Fitting an antibody to the N-terminal domain of IGFBP-1

An arginine stands out from one loop of pig insulin-like growth factor-binding protein 1 (IGFBP-1), its long, positively charged side chain set among compact neighbours such as alanine, threonine and proline. The N-terminal domain that carries it is our target, and the binder is an antibody Fv, a pair of heavy and light variable domains.

Target sequence: QPLHCAPCSAERLALCPPVPASCPEATRPAGCGCCPTCALPLGACGVATARCARGLSCRALPGEPRPLHALTRGQGACMPA

Starting antibody: VH: QVQLVQSGAEVKKPGASVKVSCKASGYTFTIYFINWMRQAPGQGLEWMGWIDPEDGTATYADKFQGRVTFTLDTSISTAYMELSRLRSDDTAVYYCARLEIGRGGFPYWGQGTLVTVSS VL: DVVMTQSPLSLPVTLGQPASISCRSSQSLLSSNGNTFLHWYLQKPGQSPQLLIYLASKRASGVPDRFSGSGSGTDFTLKISRVEAEDVGVYYCMQDLHLPFTFGQGTKLEIK

Structure prediction before any mutation:
Amino acid sequence: QPLHCAPCSAERLALCPPVPASCPEATRPAGCGCCPTCALPLGACGVATARCARGLSCRALPGEPRPLHALTRGQGACMPA
Amino acid sequence: QVQLVQSGAEVKKPGASVKVSCKASGYTFTIYFINWMRQAPGQGLEWMGWIDPEDGTATYADKFQGRVTFTLDTSISTAYMELSRLRSDDTAVYYCARLEIGRGGFPYWGQGTLVTVSS
Amino acid sequence: DVVMTQSPLSLPVTLGQPASISCRSSQSLLSSNGNTFLHWYLQKPGQSPQLLIYLASKRASGVPDRFSGSGSGTDFTLKISRVEAEDVGVYYCMQDLHLPFTFGQGTKLEIK
Repeated sequence: QPLHCAPCSAERLALCPPVPASCPEATRPAGCGCCPTCALPLGACGVATARCARGLSCRALPGEPRPLHALTRGQGACMPA
Repeated sequence: QVQLVQSGAEVKKPGASVKVSCKASGYTFTIYFINWMRQAPGQGLEWMGWIDPEDGTATYADKFQGRVTFTLDTSISTAYMELSRLRSDDTAVYYCARLEIGRGGFPYWGQGTLVTVSS
Repeated sequence: DVVMTQSPLSLPVTLGQPASISCRSSQSLLSSNGNTFLHWYLQKPGQSPQLLIYLASKRASGVPDRFSGSGSGTDFTLKISRVEAEDVGVYYCMQDLHLPFTFGQGTKLEIK
């Protein structure tokens, strides 16, 4: 069944934490998130890290013999999708 | 450097439509809501509504419901406001502004677009 | 709708003297996380509005410290400690906690 999202209301947006001034790129979380969060740039990522920046996805490095194992250990990299 | 640049002034006759553009730069377009305000000559500011550029969902103030439509072209980071069945009291400067999420307020405004409706 | 009421609507001030503008909202602007969603803008002649004060009391980037905001709940004040010529224009309070977003009527500040 396809998911549907409630629209982002003024009240939901009012409760969002501010994104730090030091954040180089904001992104909105997957799913129905209304609040921006700070995206990860190129570099290390995994299942427990924040999302990669726009246009990037967290992937195991080329040639990795155990891709899922690497991602669970934070040994992936944010790279172009 | 966040910038919102609007299309140029328009002169329209009653009954026509106008479409104003608002091109955003300096940030990721799909994150922040674009709001539309208008200001008739010598008058105060009036909120017309907003659009979430992530999914295109728009909300309109009741006064404009049925006559105004907000749209997007995300490939060029541009929001549009179209107002139909124009009347002389629609003569105003129309502004786009970006809502700051969490803190609120509009720290970034377009330069405004004068729409004049006269016979 | 939240009604925003400013006073005075016209404010002639002698250069170098203080100025004070009141804004009252018909509903509380305090959110459940403790922020007060009341903002002040200055619209100088021929320009777009510019944000002066956000969240009732915080100065926006580049705004001189002679501008200050105070208040909570439904009663708010913008103060200018010493009016300068570049402060001429129309001041608006605005709320963005409740849809529709609403502005005060504006206060026109002039040098007399």

Every structure here, and every verdict on whether a mutation strengthens, weakens or maintains binding, comes from computation rather than measurement. Antibody residues carry H: or L: for the heavy or light chain, and target residues have no prefix. Numbering runs sequentially along each chain and follows no antibody scheme. Each round mutates the running best, initially the starting antibody, which has no reliably modelled position on the target.

Round 1 tries H:I31Q in CDR-H1, the first heavy-chain binding loop, where the isoleucine has no known partners. The mutation is expected to hurt. The antibody still has no settled placement, so contacts cannot explain why the polar, more flexible glutamine fares worse.

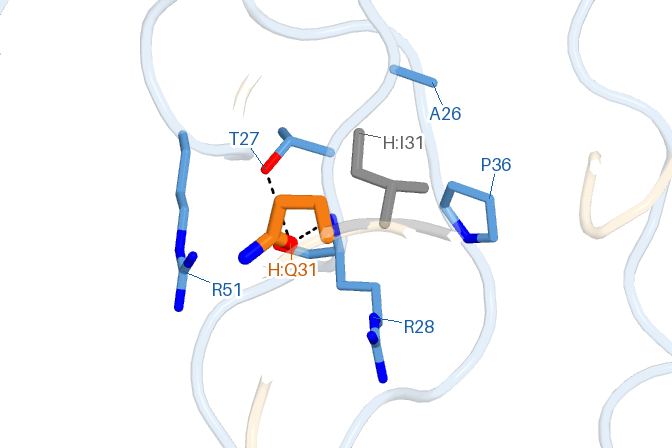
H:I31Q near A26, T27, R28, P36 and R51, with the old side chain in gray, the new one in orange and target residues in blue. The close-ups each come from a single predicted structure, whose polar contacts are dashed; the text counts only contacts that most of the models share.

Round 2 makes H:G102W in CDR-H3, replacing a glycine of unknown contacts with the largest side chain. This is predicted to be harmful. No dependable pose emerges, though the loop may need either the space or the backbone freedom that glycine provides.

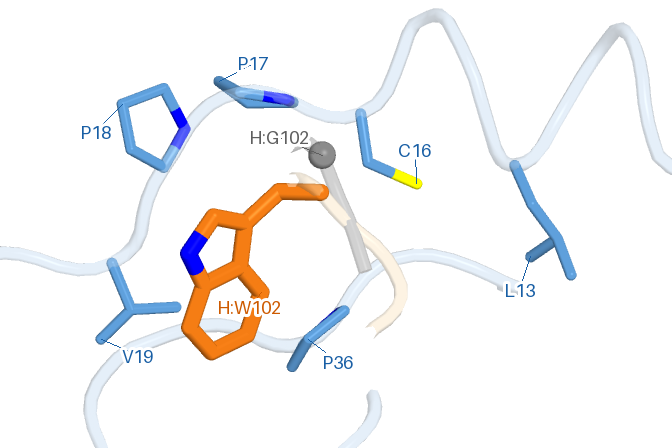
H:G102W with target residues L13, C16, P17, P18, V19 and P36.

Round 3 changes CDR-H1 and CDR-H2 together with H:T30D + H:I31Y + H:W50V + H:D52V, again with no earlier contacts to go on. The set is expected to hurt. It relocates both an acid and an aromatic ring, and with the placement still uncertain, no single mutation can be blamed.

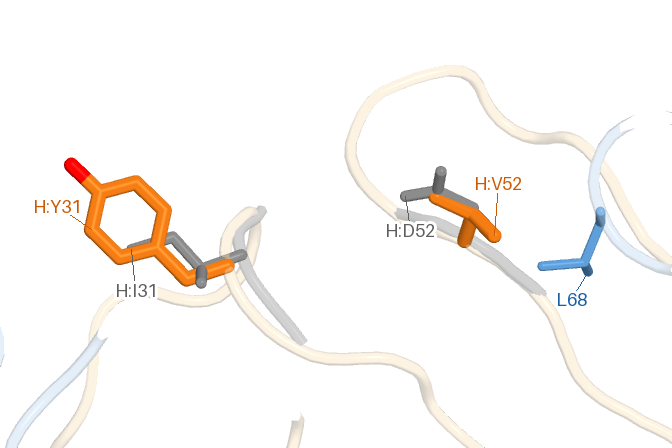
H:I31Y and H:D52V with target residue L68, the old binder overlaid on the new pose.

Round 4 tries H:I31V, shortening the same unplaced isoleucine by one carbon. The mutation is predicted to be helpful, and this design becomes the running best. The antibody now has a definite pose, in which H:V31 nestles against A26, T27, R28 and P36 and makes a backbone hydrogen bond to R28. Valine keeps isoleucine's branched, nonpolar character in a smaller volume, which probably suits a shallow spot on this target loop.

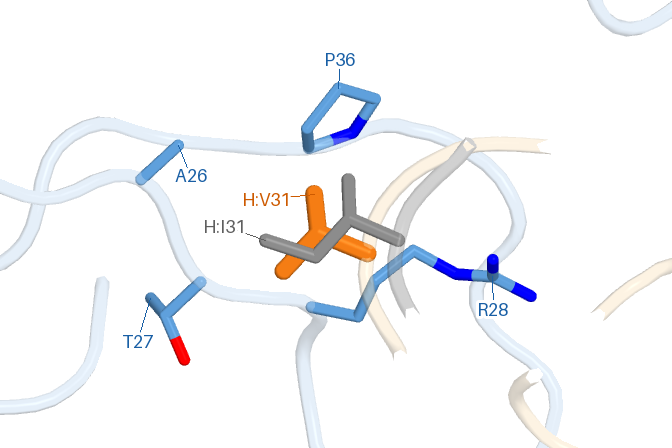
H:I31V among A26, T27, R28 and P36.

Round 5 combines H:V31I + H:E54D + H:I101L + L:F37N. Going in, H:V31 occupies that shallow spot, H:E54 lies against R28, H:I101 meets L13, C16 and P36, and L:F37 covers A14. The combination is expected to hurt badly. The pose is no longer reliable. Three of these swaps look conservative, but all four alter a contacting residue, and their effects cannot be separated.

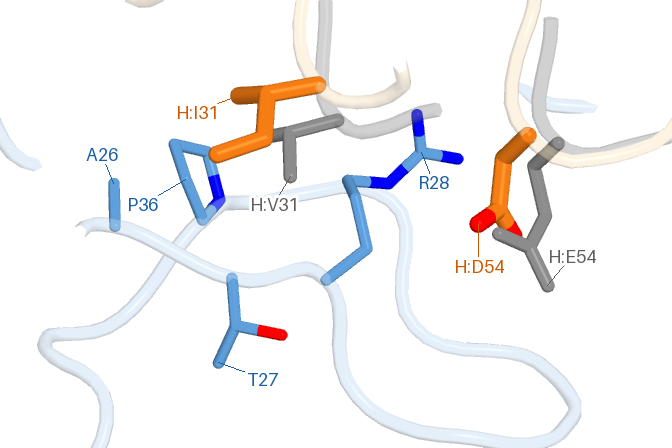
H:V31I and H:E54D beside A26, T27, R28 and P36.

Round 6 makes H:G102D, at a glycine that just grazes L13, A14, C16 and P18. The prediction is that this is very harmful, and the antibody loses its defined placement. A charged group is probably hard to accommodate so close to a nonpolar surface, although the earlier tryptophan result suggests that simply adding a side chain may be part of the trouble.

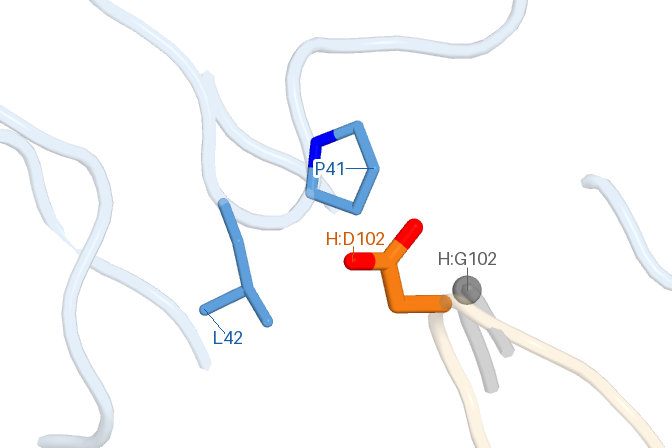
H:G102D with P41 and L42, the old binder superimposed on the new pose.

Round 7 tests L:A56V in CDR-L2, where the alanine has no consistent contact with the target. It is predicted to be harmless but no help, so the running best keeps alanine. Valine does not engage the target either, which likely explains the indifference.

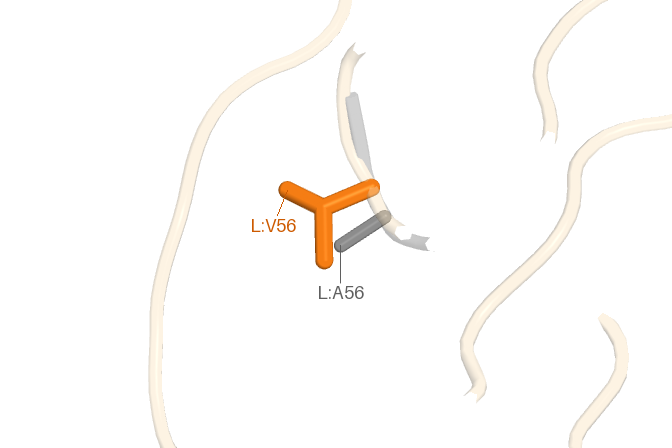
L:A56V, with no target residue near enough to draw.

Round 8 pairs H:V31I + H:I101L. Both existing residues touch P36, with H:V31 also against A26 through R28 and H:I101 against L13 and C16. Together the swaps are expected to hurt severely, and no trustworthy pose remains. This half of round 5 is therefore damaging by itself. Both positions stay hydrophobic, so size and branching are the likely issue.

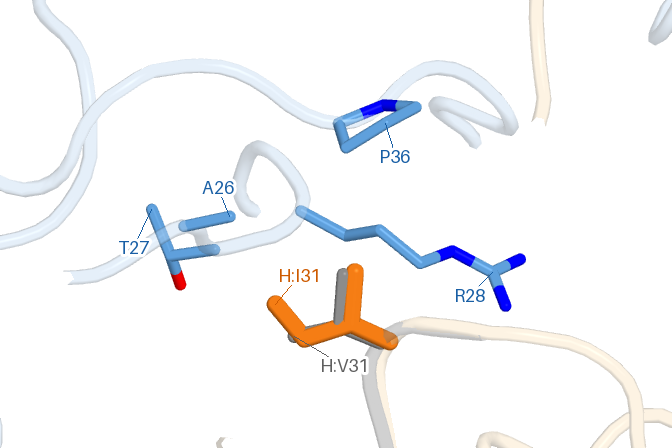
H:V31I next to A26, T27, R28 and P36.

Round 9 introduces two aromatics, H:D52W + L:L99Y. The aspartate forms a salt bridge with R28, and the leucine rests on A10 in the target's helix. The pair is predicted to be strongly harmful. With the placement now uncertain, there are no new contacts to read. Removing the charge partner of R28 is a plausible cause, as is crowding from either ring.

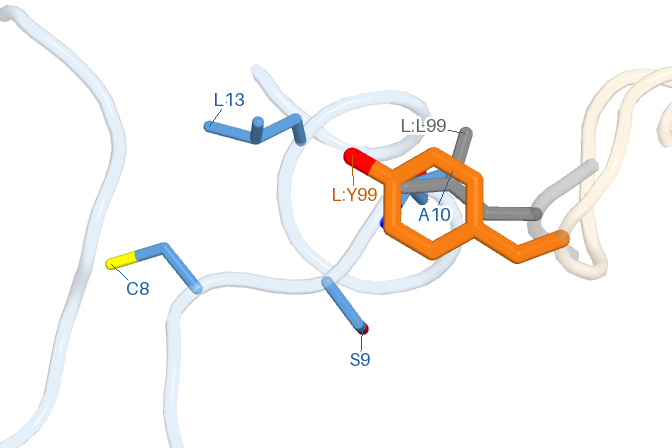
L:L99Y with C8, S9, A10 and L13, the old binder overlaid on the new pose.

Round 10 tries H:V31L + H:I101L + L:N33D + L:N35G. The heavy-chain residues are the pair that share P36. L:N33 hydrogen-bonds to the backbone of A14 and leans on L15, while L:N35 has no regular partner. This set is expected to hurt a great deal, and it leaves the pose unresolved. Leucine branches farther from the backbone than valine or isoleucine, and aspartate lacks asparagine's side-chain hydrogen-bond donor. Either difference could matter.

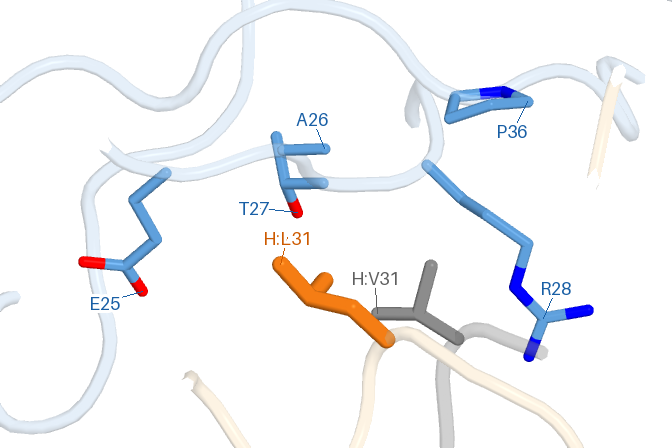
H:V31L with E25, A26, T27, R28 and P36.

Round 11 makes H:V31I + H:E54Y + H:I101L + L:F101Y. Besides the pair around P36, this alters the glutamate lying along R28 and a phenylalanine that contacts A10. The design is predicted to bind far less well, and it cannot be placed with confidence. It contains both mutations from round 8, which could account for the loss, so it says little about either tyrosine.

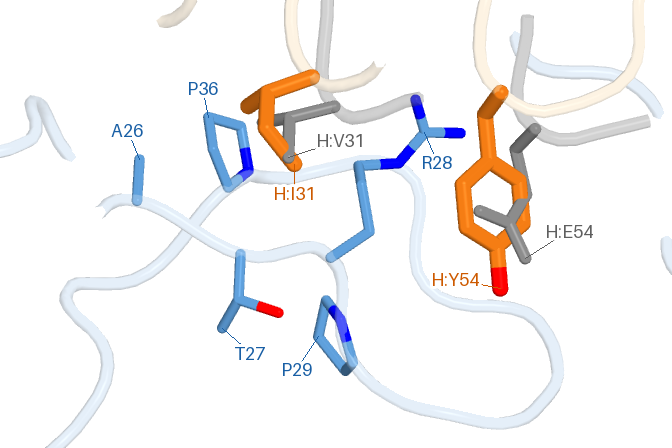
H:V31I and H:E54Y near A26, T27, R28, P29 and P36.

Round 12 moves to the light chain with L:S31A + L:L99T. The serine has no lasting target contact, and the leucine sits against A10. The pair is expected to help, and both mutations join the running best. L:A31 now brushes L15, while L:T99 only skims A10. Smaller side chains may let the light chain settle more comfortably along the helix, but neither mutation is tested alone.

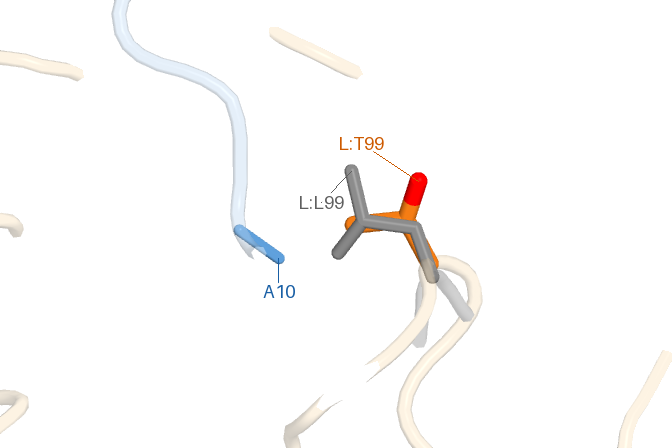
L:L99T beside target residue A10.

Round 13 applies H:I34M + H:A58T + H:P107F + L:H98K. Of the old residues, only L:H98 engages the target, through a hydrogen bond to E11. The net effect is predicted to be neutral, and the running best stands. The lysine makes only glancing contact with A10 and E11. Elsewhere, H:G102 gains a backbone-to-backbone hydrogen bond with L13 and H:Y32 loses touch with A26, so small gains and losses may cancel.

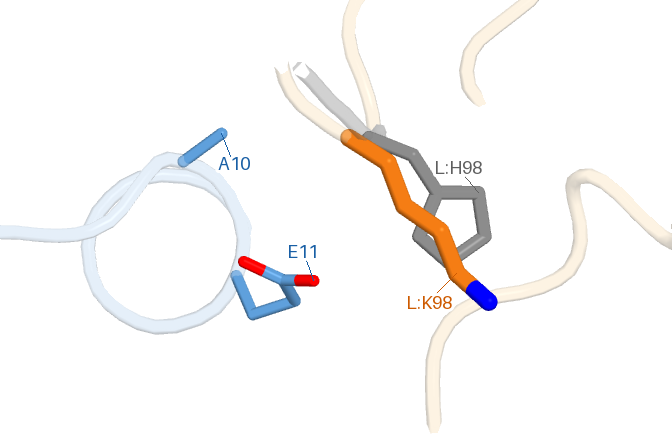
L:H98K with A10 and E11.

Round 14 tries H:E54Y + H:P107F + L:D96S + L:H98K. In the running best, H:E54 lies against R28 and forms a salt bridge with R51, while H:P107 has no stable contact. L:D96 grazes A10, and L:H98 bonds to E11. The set is expected to help slightly, and all four mutations are carried forward.

H:Y54 gives up the salt bridge but stays against R28 and adds a hydrogen bond to the backbone of P29. L:S96 and L:K98 touch the helix only lightly, and H:F107 remains out of steady contact. An aromatic ring is a good neighbour for arginine's flat charged group, and removing an acid at L:96 might ease repulsion from E11. The small gain cannot be assigned to either.

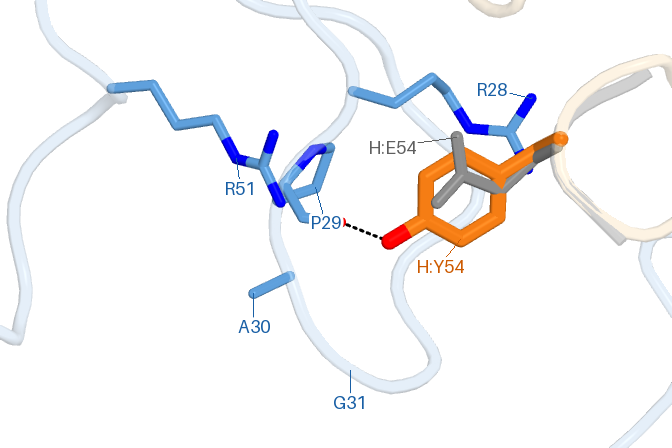
H:E54Y with R28, P29, A30, G31 and R51.

Round 15 makes H:V31I alone, at the valine that contacts A26, T27, R28 and P36. Restoring the original residue is predicted to be harmful. Isoleucine keeps the same partners and the backbone hydrogen bond, but its neighbours suffer: H:Y32 comes away from A26 and P36, and H:F33 from C8. The extra carbon seems to prop the rest of the loop off the target, which agrees with round 4 and shows why it pays to look beyond the mutated residue.

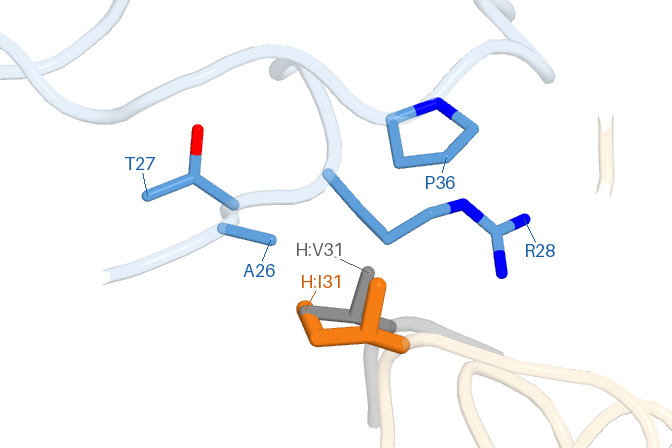
H:V31I against A26, T27, R28 and P36.

Round 16 combines H:V31I + H:Y54E + L:T36N + L:S96D. The valine holds its usual spot, the tyrosine contacts R28 and P29, the threonine has no steady partner, and the serine skims A10. These mutations are expected to hurt. H:E54 recovers the R51 salt bridge, H:G102 bonds to the backbone of L13, and L:L97 and L:K98 close in on E11. However, the P29 hydrogen bond goes, H:W50 leaves S9, and H:Y32 again loses A26 and P36. That repeated loss points toward the isoleucine, though the other mutations may contribute.

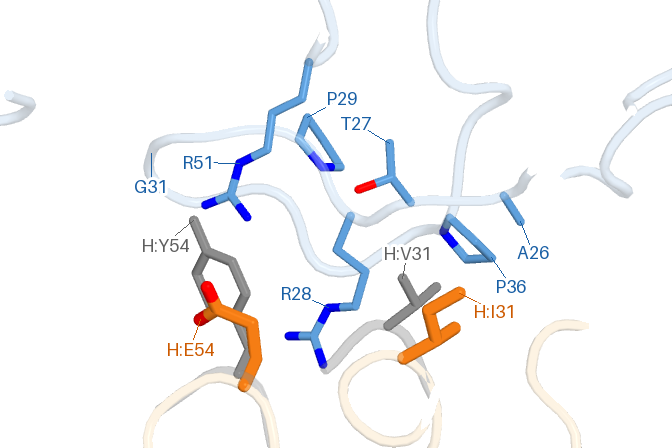
H:V31I and H:Y54E with A26, T27, R28, P29, P36 and R51.

Round 17 tests H:G102M, at the glycine lying lightly over L13, A14, C16 and P18. It is predicted to be very harmful. Methionine does rest on P18, but H:R103 loses its own contact with that proline, and H:Y32 parts from A26 and P36. Aromatic, acidic and flexible nonpolar replacements have all fared worse here, suggesting that the loop depends on glycine's small size or its unusual backbone angles.

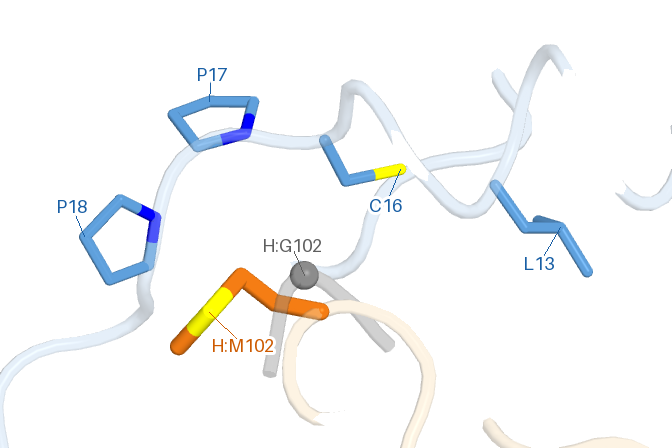
H:G102M near L13, C16, P17 and P18.

The best design overall is the one from round 14, which carries H:I31V + H:E54Y + H:P107F + L:S31A + L:D96S + L:H98K + L:L99T. It is predicted to bind far better than the starting antibody, although confidence in its modelled interface is only moderate.

Final antibody: VH: QVQLVQSGAEVKKPGASVKVSCKASGYTFTVYFINWMRQAPGQGLEWMGWIDPYDGTATYADKFQGRVTFTLDTSISTAYMELSRLRSDDTAVYYCARLEIGRGGFFYWGQGTLVTVSS VL: DVVMTQSPLSLPVTLGQPASISCRSSQSLLASNGNTFLHWYLQKPGQSPQLLIYLASKRASGVPDRFSGSGSGTDFTLKISRVEAEDVGVYYCMQSLKTPFTFGQGTKLEIK

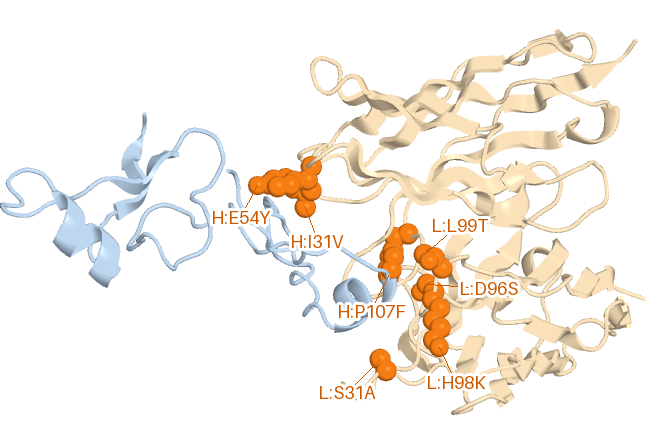
The whole final complex, with the target in pale blue, the binder in pale orange and side chains that differ from the start as orange spheres.

What this target wants, according to the predictions, begins with a close fit around R28. They favor a small branched residue at H:31, where valine beats isoleucine in both direct comparisons and appears to let H:Y32 reach A26 and P36. R28 itself takes an acid at H:52 and a side chain to lie against at H:54, with tyrosine in the best design and glutamate also workable.

Along the helix and the adjoining loops, the favored surface is largely nonpolar. H:F33, H:W50 and H:I101 gather around L13, while L:F101 and L:F37 cover A10 and A14. L:N33 and H:R103 add hydrogen bonds to the target's backbone at A14 and V19, and the small residues L:A31 and L:T99 are favored as a pair. Support for these positions comes from modelled contacts or grouped mutations, so it is less direct than for H:31.

The predictions favor keeping glycine at H:102 and avoiding anything larger than valine at H:31. They also argue for caution with leucine at H:101 and with bulky rings at H:52 and L:99, which appear only in combinations expected to hurt.